# Varying a minibinder against a DUF86 domain-containing protein

An isoleucine on a helix of the target, a DUF86 domain-containing protein, sits where the minibinder's first helix and one of its loops come together. Around it lie other nonpolar side chains, acidic aspartates and basic arginines.

Target sequence: MTRSRVDERLLFLAATLAEMADLCARGRAVYDSDIAVARACQFGVIRLAADLERLGDDWLSAHPEVPLRLIKGMRNRIAHNYWLVDDDIVWSVVETHAPELHRQLSPEIEAARQRLDGGTTATP

Starting binder: PMTVVAAYAKDVFLSKGSVTPAEVIRFAIKHRGDEPIDDIVEHLGQLFDPDDLAEIRSALERQ

The predicted pose of the binder on its target:
Amino acid sequence: MTRSRVDERLLFLAATLAEMADLCARGRAVYDSDIAVARACQFGVIRLAADLERLGDDWLSAHPEVPLRLIKGMRNRIAHNYWLVDDDIVWSVVETHAPELHRQLSPEIEAARQRLDGGTTATP
Amino acid sequence: PMTVVAAYAKDVFLSKGSVTPAEVIRFAIKHRGDEPIDDIVEHLGQLFDPDDLAEIRSALERQ
Repeated sequence: MTRSRVDERLLFLAATLAEMADLCARGRAVYDSDIAVARACQFGVIRLAADLERLGDDWLSAHPEVPLRLIKGMRNRIAHNYWLVDDDIVWSVVETHAPELHRQLSPEIEAARQRLDGGTTATP
Repeated sequence: PMTVVAAYAKDVFLSKGSVTPAEVIRFAIKHRGDEPIDDIVEHLGQLFDPDDLAEIRSALERQ
């Protein structure tokens, strides 16, 4: 996989993490009382799983701190057995895992953004 | 209702941010009792991917 393609996929991941941060800021009480917010959080997990998988095995092997197994397990529950979804576990991803992942990847995401911006201005 | 094994896995996850198949298996060996393996695996599905669930199931079936 090319650097440019990895960089573009990192920007999709960054957008997902930013959206989840906005949802986190709404608070657990809003998550519990507003079904639209709960569903947006659940869909954020689905997007997060897809974004991470699209980065590929080489990238994932270089980032063992990424909680991929948790995120895939949760995506599978939401997609296939939604009646068994545990909101405490979803909220833990929204409140803790997603923000931590965003913070850890922030330098790499910013570098990817600058490379794509520089490449855009540098092409004939 | 959640099984004792699944409740343990959830508590570990919420307390320290992660839980491993090995932690769940060690707890289940000591504390599962008569809880059906299918019920345990069903409730663990939010914390583990299919490969990890298969590992847990296989270990419990070996009991």

The structures and binding effects described here come from computation, not from experiment. Each step compares one mutation with the reference, the best design so far, beginning with the starting binder.

## 1. Leu47→Glu

Binder Leu47, in the loop between helices 3 and 4, rests against target Ile89. Glutamate here is expected to hurt badly. No reliable binding pose emerges, probably because a charged group is a poor partner for a nonpolar side chain.

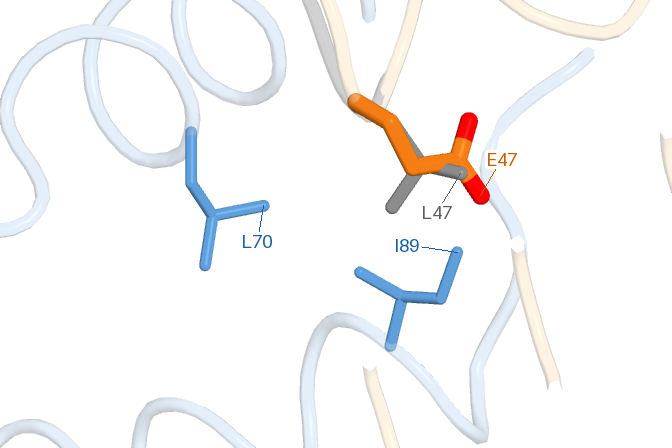
Leu47→Glu near target Leu70 and Ile89, with the old side chain gray, the new one orange and target residues blue. These views use one predicted model apiece and draw its polar contacts as dashes; the description keeps to bonds found in a majority of the models.

## 2. Pro50→Asp

Pro50, in binder helix 4, only grazes target Asn76. The mutation is expected to help greatly, and this variant becomes the reference. Asp50 also just brushes Asn76, but neighboring Asp49 gains a backbone-to-backbone hydrogen bond with target Arg69. Removing the rigid proline may let this stretch settle, and the added negative charge may suit the arginine.

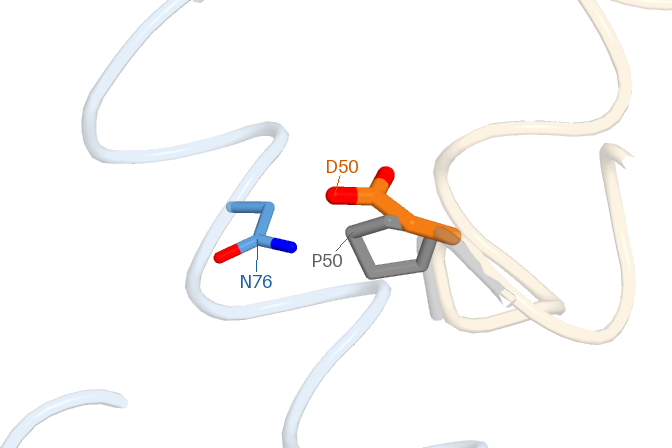
Pro50→Asp beside target Asn76.

## 3. Asp51→Arg

Binder Asp51, also in helix 4, makes no lasting contact with the target. Arginine is expected to hurt, so the reference stands. Its positive charge lands close to target Arg69, suggesting repulsion on top of the loss of a useful negative charge.

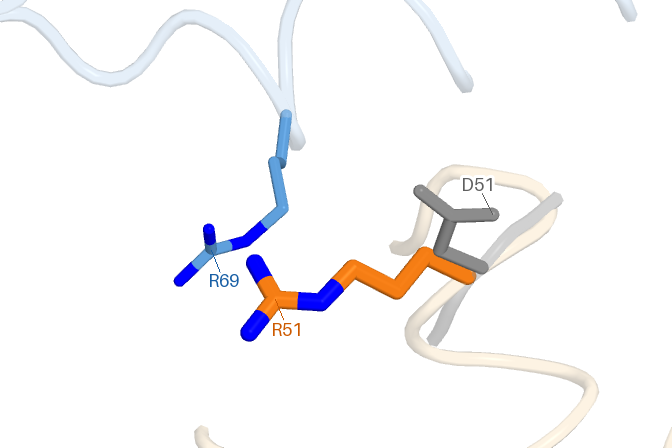
Asp51→Arg with target Arg69.

## 4. Gly45→Thr

Gly45, in binder helix 3, lightly touches target Gly73 and Arg77. Threonine is expected to hurt severely. Although it hydrogen-bonds to Arg77, the backbone bonds from binder Gln46 to target Met74 and from binder Asp49 to target Arg69 disappear. The added bulk plausibly displaces the loop.

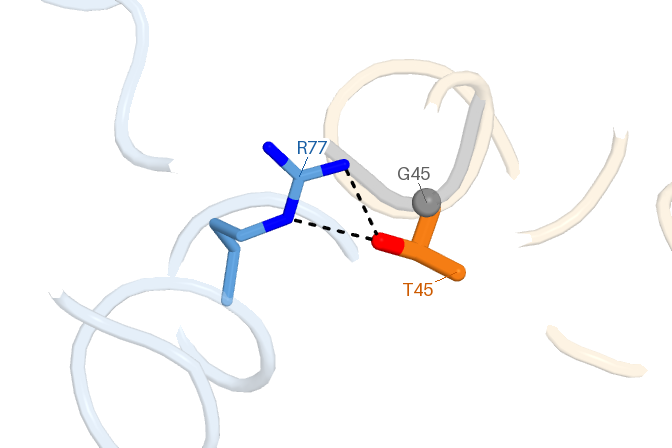
Gly45→Thr beside target Arg77.

## 5. Gln46→Ile

Gln46, in the binder's loop, lies against target Met74, Arg77, Val85, Asp86 and Ile89, with hydrogen bonds to the backbones of Met74 and Asp86. This swap is expected to hurt. Isoleucine still contacts Met74, Arg77 and Ile89, but those bonds vanish, as does the backbone bond of binder Asp49, and Arg77 trades binder Glu42 for Gly45 as its bonding partner. The position seems to need a polar tip.

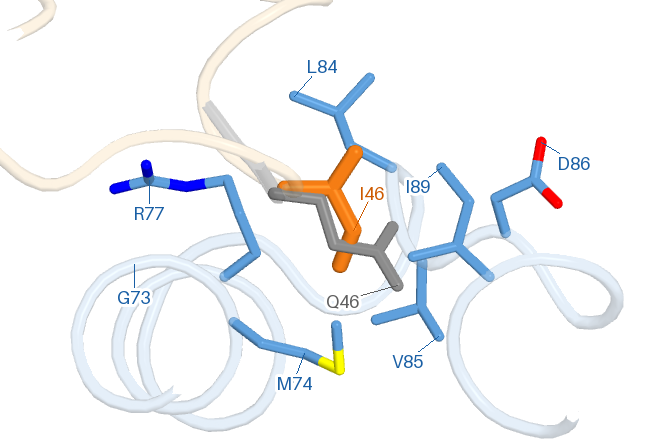
Gln46→Ile among target Met74, Arg77, Val85, Asp86 and Ile89.

## 6. Asp49→Lys

The binder's loop residue Asp49 leans on target Arg69, and their backbones share a hydrogen bond. Lysine is expected to hurt a great deal. The binder cannot be placed with confidence, perhaps because a positive charge now faces the arginine where a negative one did.

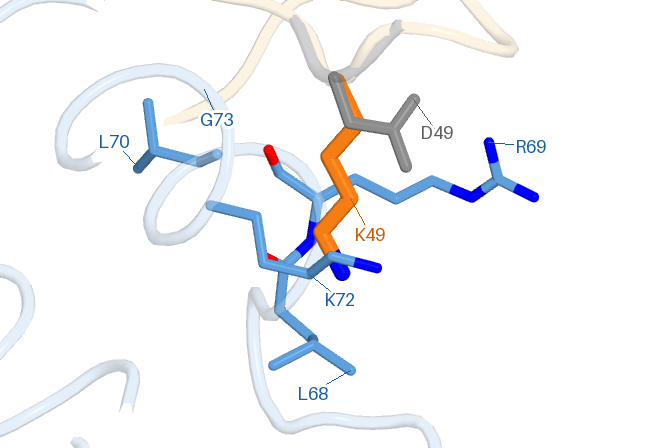
Asp49→Lys laid onto the reference pose, near target Arg69, Lys72 and Gly73.

## 7. Leu47→Phe

Binder Leu47 makes a nonpolar contact with target Ile89. Phenylalanine is expected to hurt sharply, and it leaves the pose uncertain. Being hydrophobic is apparently not enough, since a broad, flat ring may not fit where a branched leucine does.

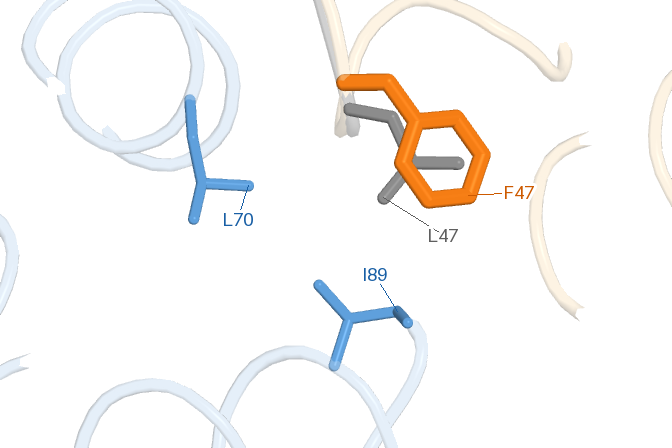
Leu47→Phe near target Leu70 and Ile89.

## 8. Asp49→Ser

Here binder Asp49, lying against target Arg69, becomes small, polar and neutral. The change is expected to hurt considerably. With no dependable pose, there are no contacts to read, but simply losing the carboxylate appears costly even without charge reversal.

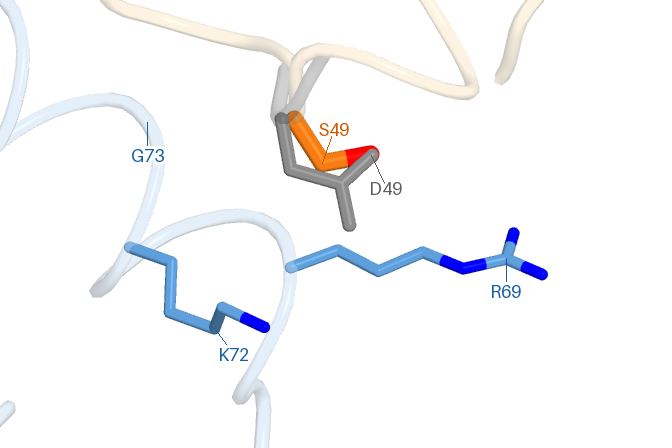
Asp49→Ser with target Arg69, Lys72 and Gly73.

## 9. Gln46→Asn

Binder Gln46 spans from target Met74 and Arg77 to Val85, Asp86 and Ile89. Shortening it by one carbon is expected to help, and Asn46 joins Asp50 in the new reference.

Asparagine gives up the Arg77 contact and the backbone bond to Met74, but keeps the other contacts and hydrogen-bonds to the backbone of target Leu84 as well as Asp86. The shorter amide probably matches this target loop better. In this model, binder Asp49 forms a salt bridge with Arg69 in place of its backbone bond.

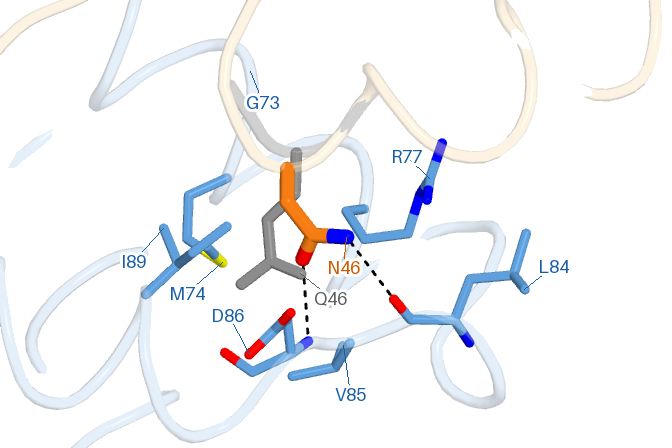
Gln46→Asn among target Met74, Leu84, Val85, Asp86 and Ile89.

## 10. His43→Asp

His43, in binder helix 3, skims target Arg77 and Leu84. Aspartate is expected to make little difference, so histidine stays. The new side chain hardly reaches Arg77, which may be why their opposite charges bring no gain.

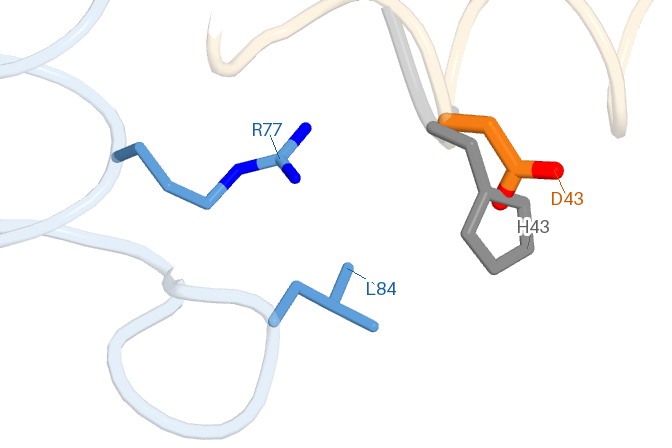
His43→Asp near target Arg77 and Leu84.

## 11. Lys10→Tyr

Lys10, in binder helix 1, forms salt bridges with target Asp86 and Asp88 and lies along Ile89. Replacing it is expected to hurt heavily, and no convincing pose remains. Lysine offers a nonpolar stem and a positive tip, and tyrosine presumably cannot stand in for that tip at an acidic patch.

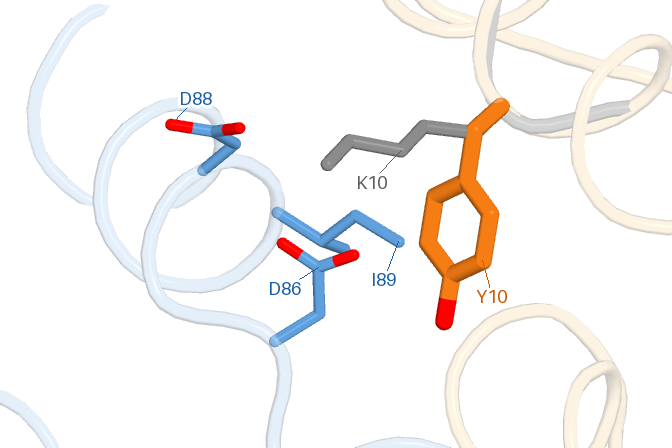
Lys10→Tyr laid onto the reference pose, with target Asp86, Asp88 and Ile89.

## 12. Asp49→Gly

Binder Asp49 now holds target Arg69 in a salt bridge. Removing its side chain is expected to hurt badly. Glycine only brushes Arg69 and Gly73, and binder Asn46 loses contact with target Val85. As with lysine and serine, the missing charge is the likely cause, perhaps compounded by a looser loop.

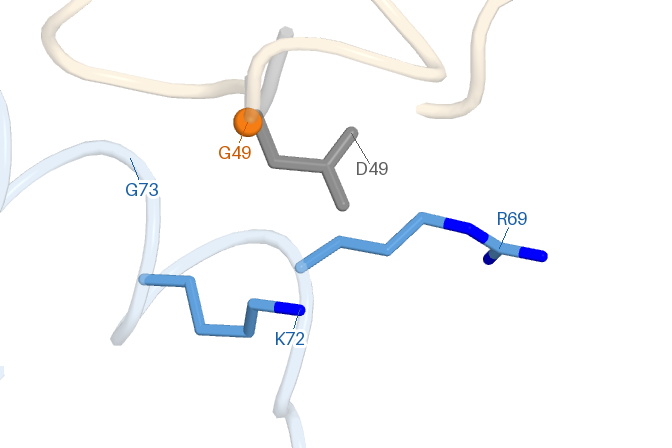
Asp49→Gly with target Arg69, Lys72 and Gly73.

## 13. Asp52→Trp

From binder helix 4, Asp52 also forms a salt bridge with target Arg69. Tryptophan is expected to hurt. Its ring still rests on the arginine, but that contact seems not to repay the lost charge pairing.

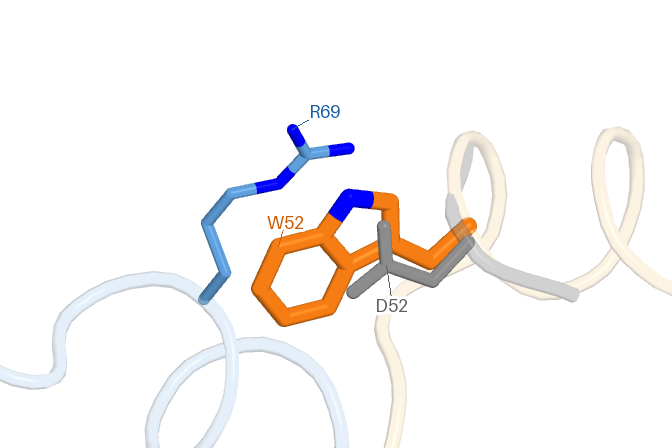
Asp52→Trp beside target Arg69.

## 14. Leu47→Tyr

Tyrosine takes the place of binder Leu47 against target Ile89. This is expected to hurt greatly. The ring keeps that contact, yet binder Lys10 no longer fits snugly against target Asp86 and Ile89, nor binder Leu14 against target Asp88. Together with phenylalanine, this suggests that aromatic bulk disturbs the fit, here pushing helix 1 aside.

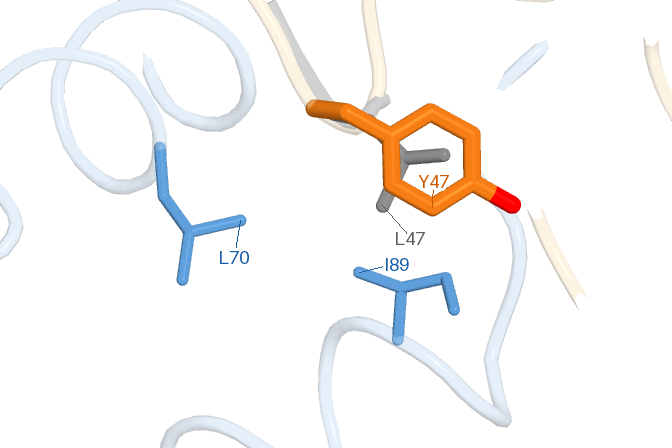
Leu47→Tyr near target Leu70 and Ile89.

## 15. His43→Glu

Binder His43 has only glancing contact with target Arg77 and Leu84. Glutamate is expected neither to help nor to hurt appreciably, and the reference is unchanged. It finds no steady partner, consistent with a position at the edge of the interface.

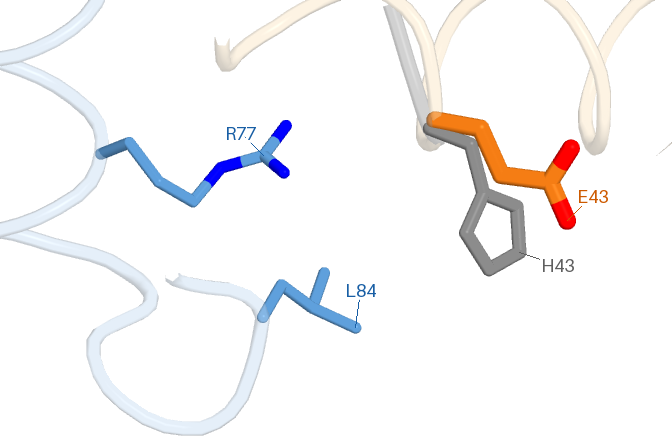
His43→Glu near target Arg77 and Leu84.

## 16. Asp51→Tyr

In the current reference, binder Asp51 just grazes target Arg69. Tyrosine is expected to hurt severely, leaving no trustworthy pose. Like arginine, it removes a negative charge near Arg69, which may matter, though the contacts do not explain so large an effect.

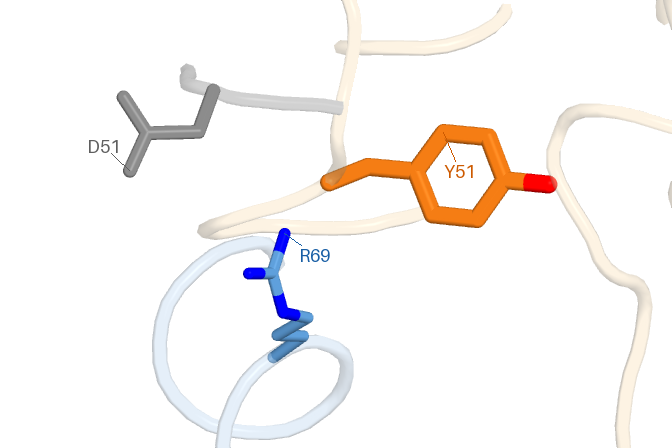
Asp51→Tyr laid onto the reference pose, beside target Arg69.

## What the target wants from a binder

The best design of the series carries Gln46→Asn + Pro50→Asp. It is predicted to bind far better than the start, with a confidently modelled interface.

Final binder: PMTVVAAYAKDVFLSKGSVTPAEVIRFAIKHRGDEPIDDIVEHLGNLFDDDDLAEIRSALERQ

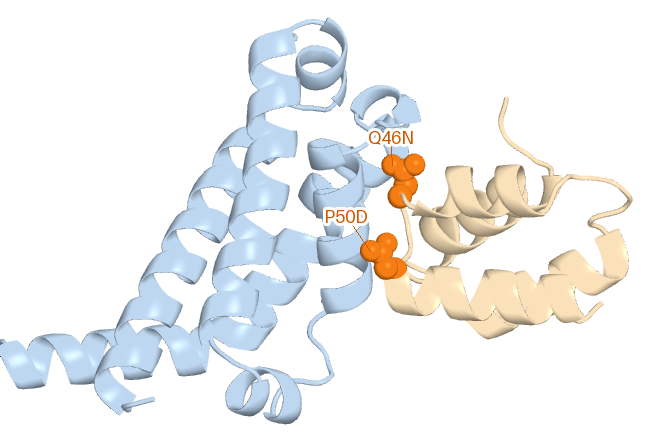
The final complex, with the target pale blue, the binder pale orange and the side chains of Gln46→Asn + Pro50→Asp as orange spheres.

The predictions favor a close fit around target Ile89, with leucine at binder position 47 and a short amide at 46 that bonds to the backbone of target Leu84 and Asp86. They also favor matching charges: binder Lys10 against target Asp86 and Asp88, and binder Asp49 and Asp52 against target Arg69. Aspartate is preferred at 50 and 51 too, despite little direct contact, while 43 tolerates either acid without benefit.

Other binder residues contribute contacts but are not varied here. Phe13 nestles among target Leu70, Ile89, Ser92 and His97, Leu14 meets target Asp88, and Gly17 and Glu42 make backbone hydrogen bonds to target His97 and Arg77, respectively.

The predictions argue against an acid or an aromatic ring at binder position 47, threonine in place of Gly45, isoleucine at 46, and giving up the charges at 10, 49, 51 or 52.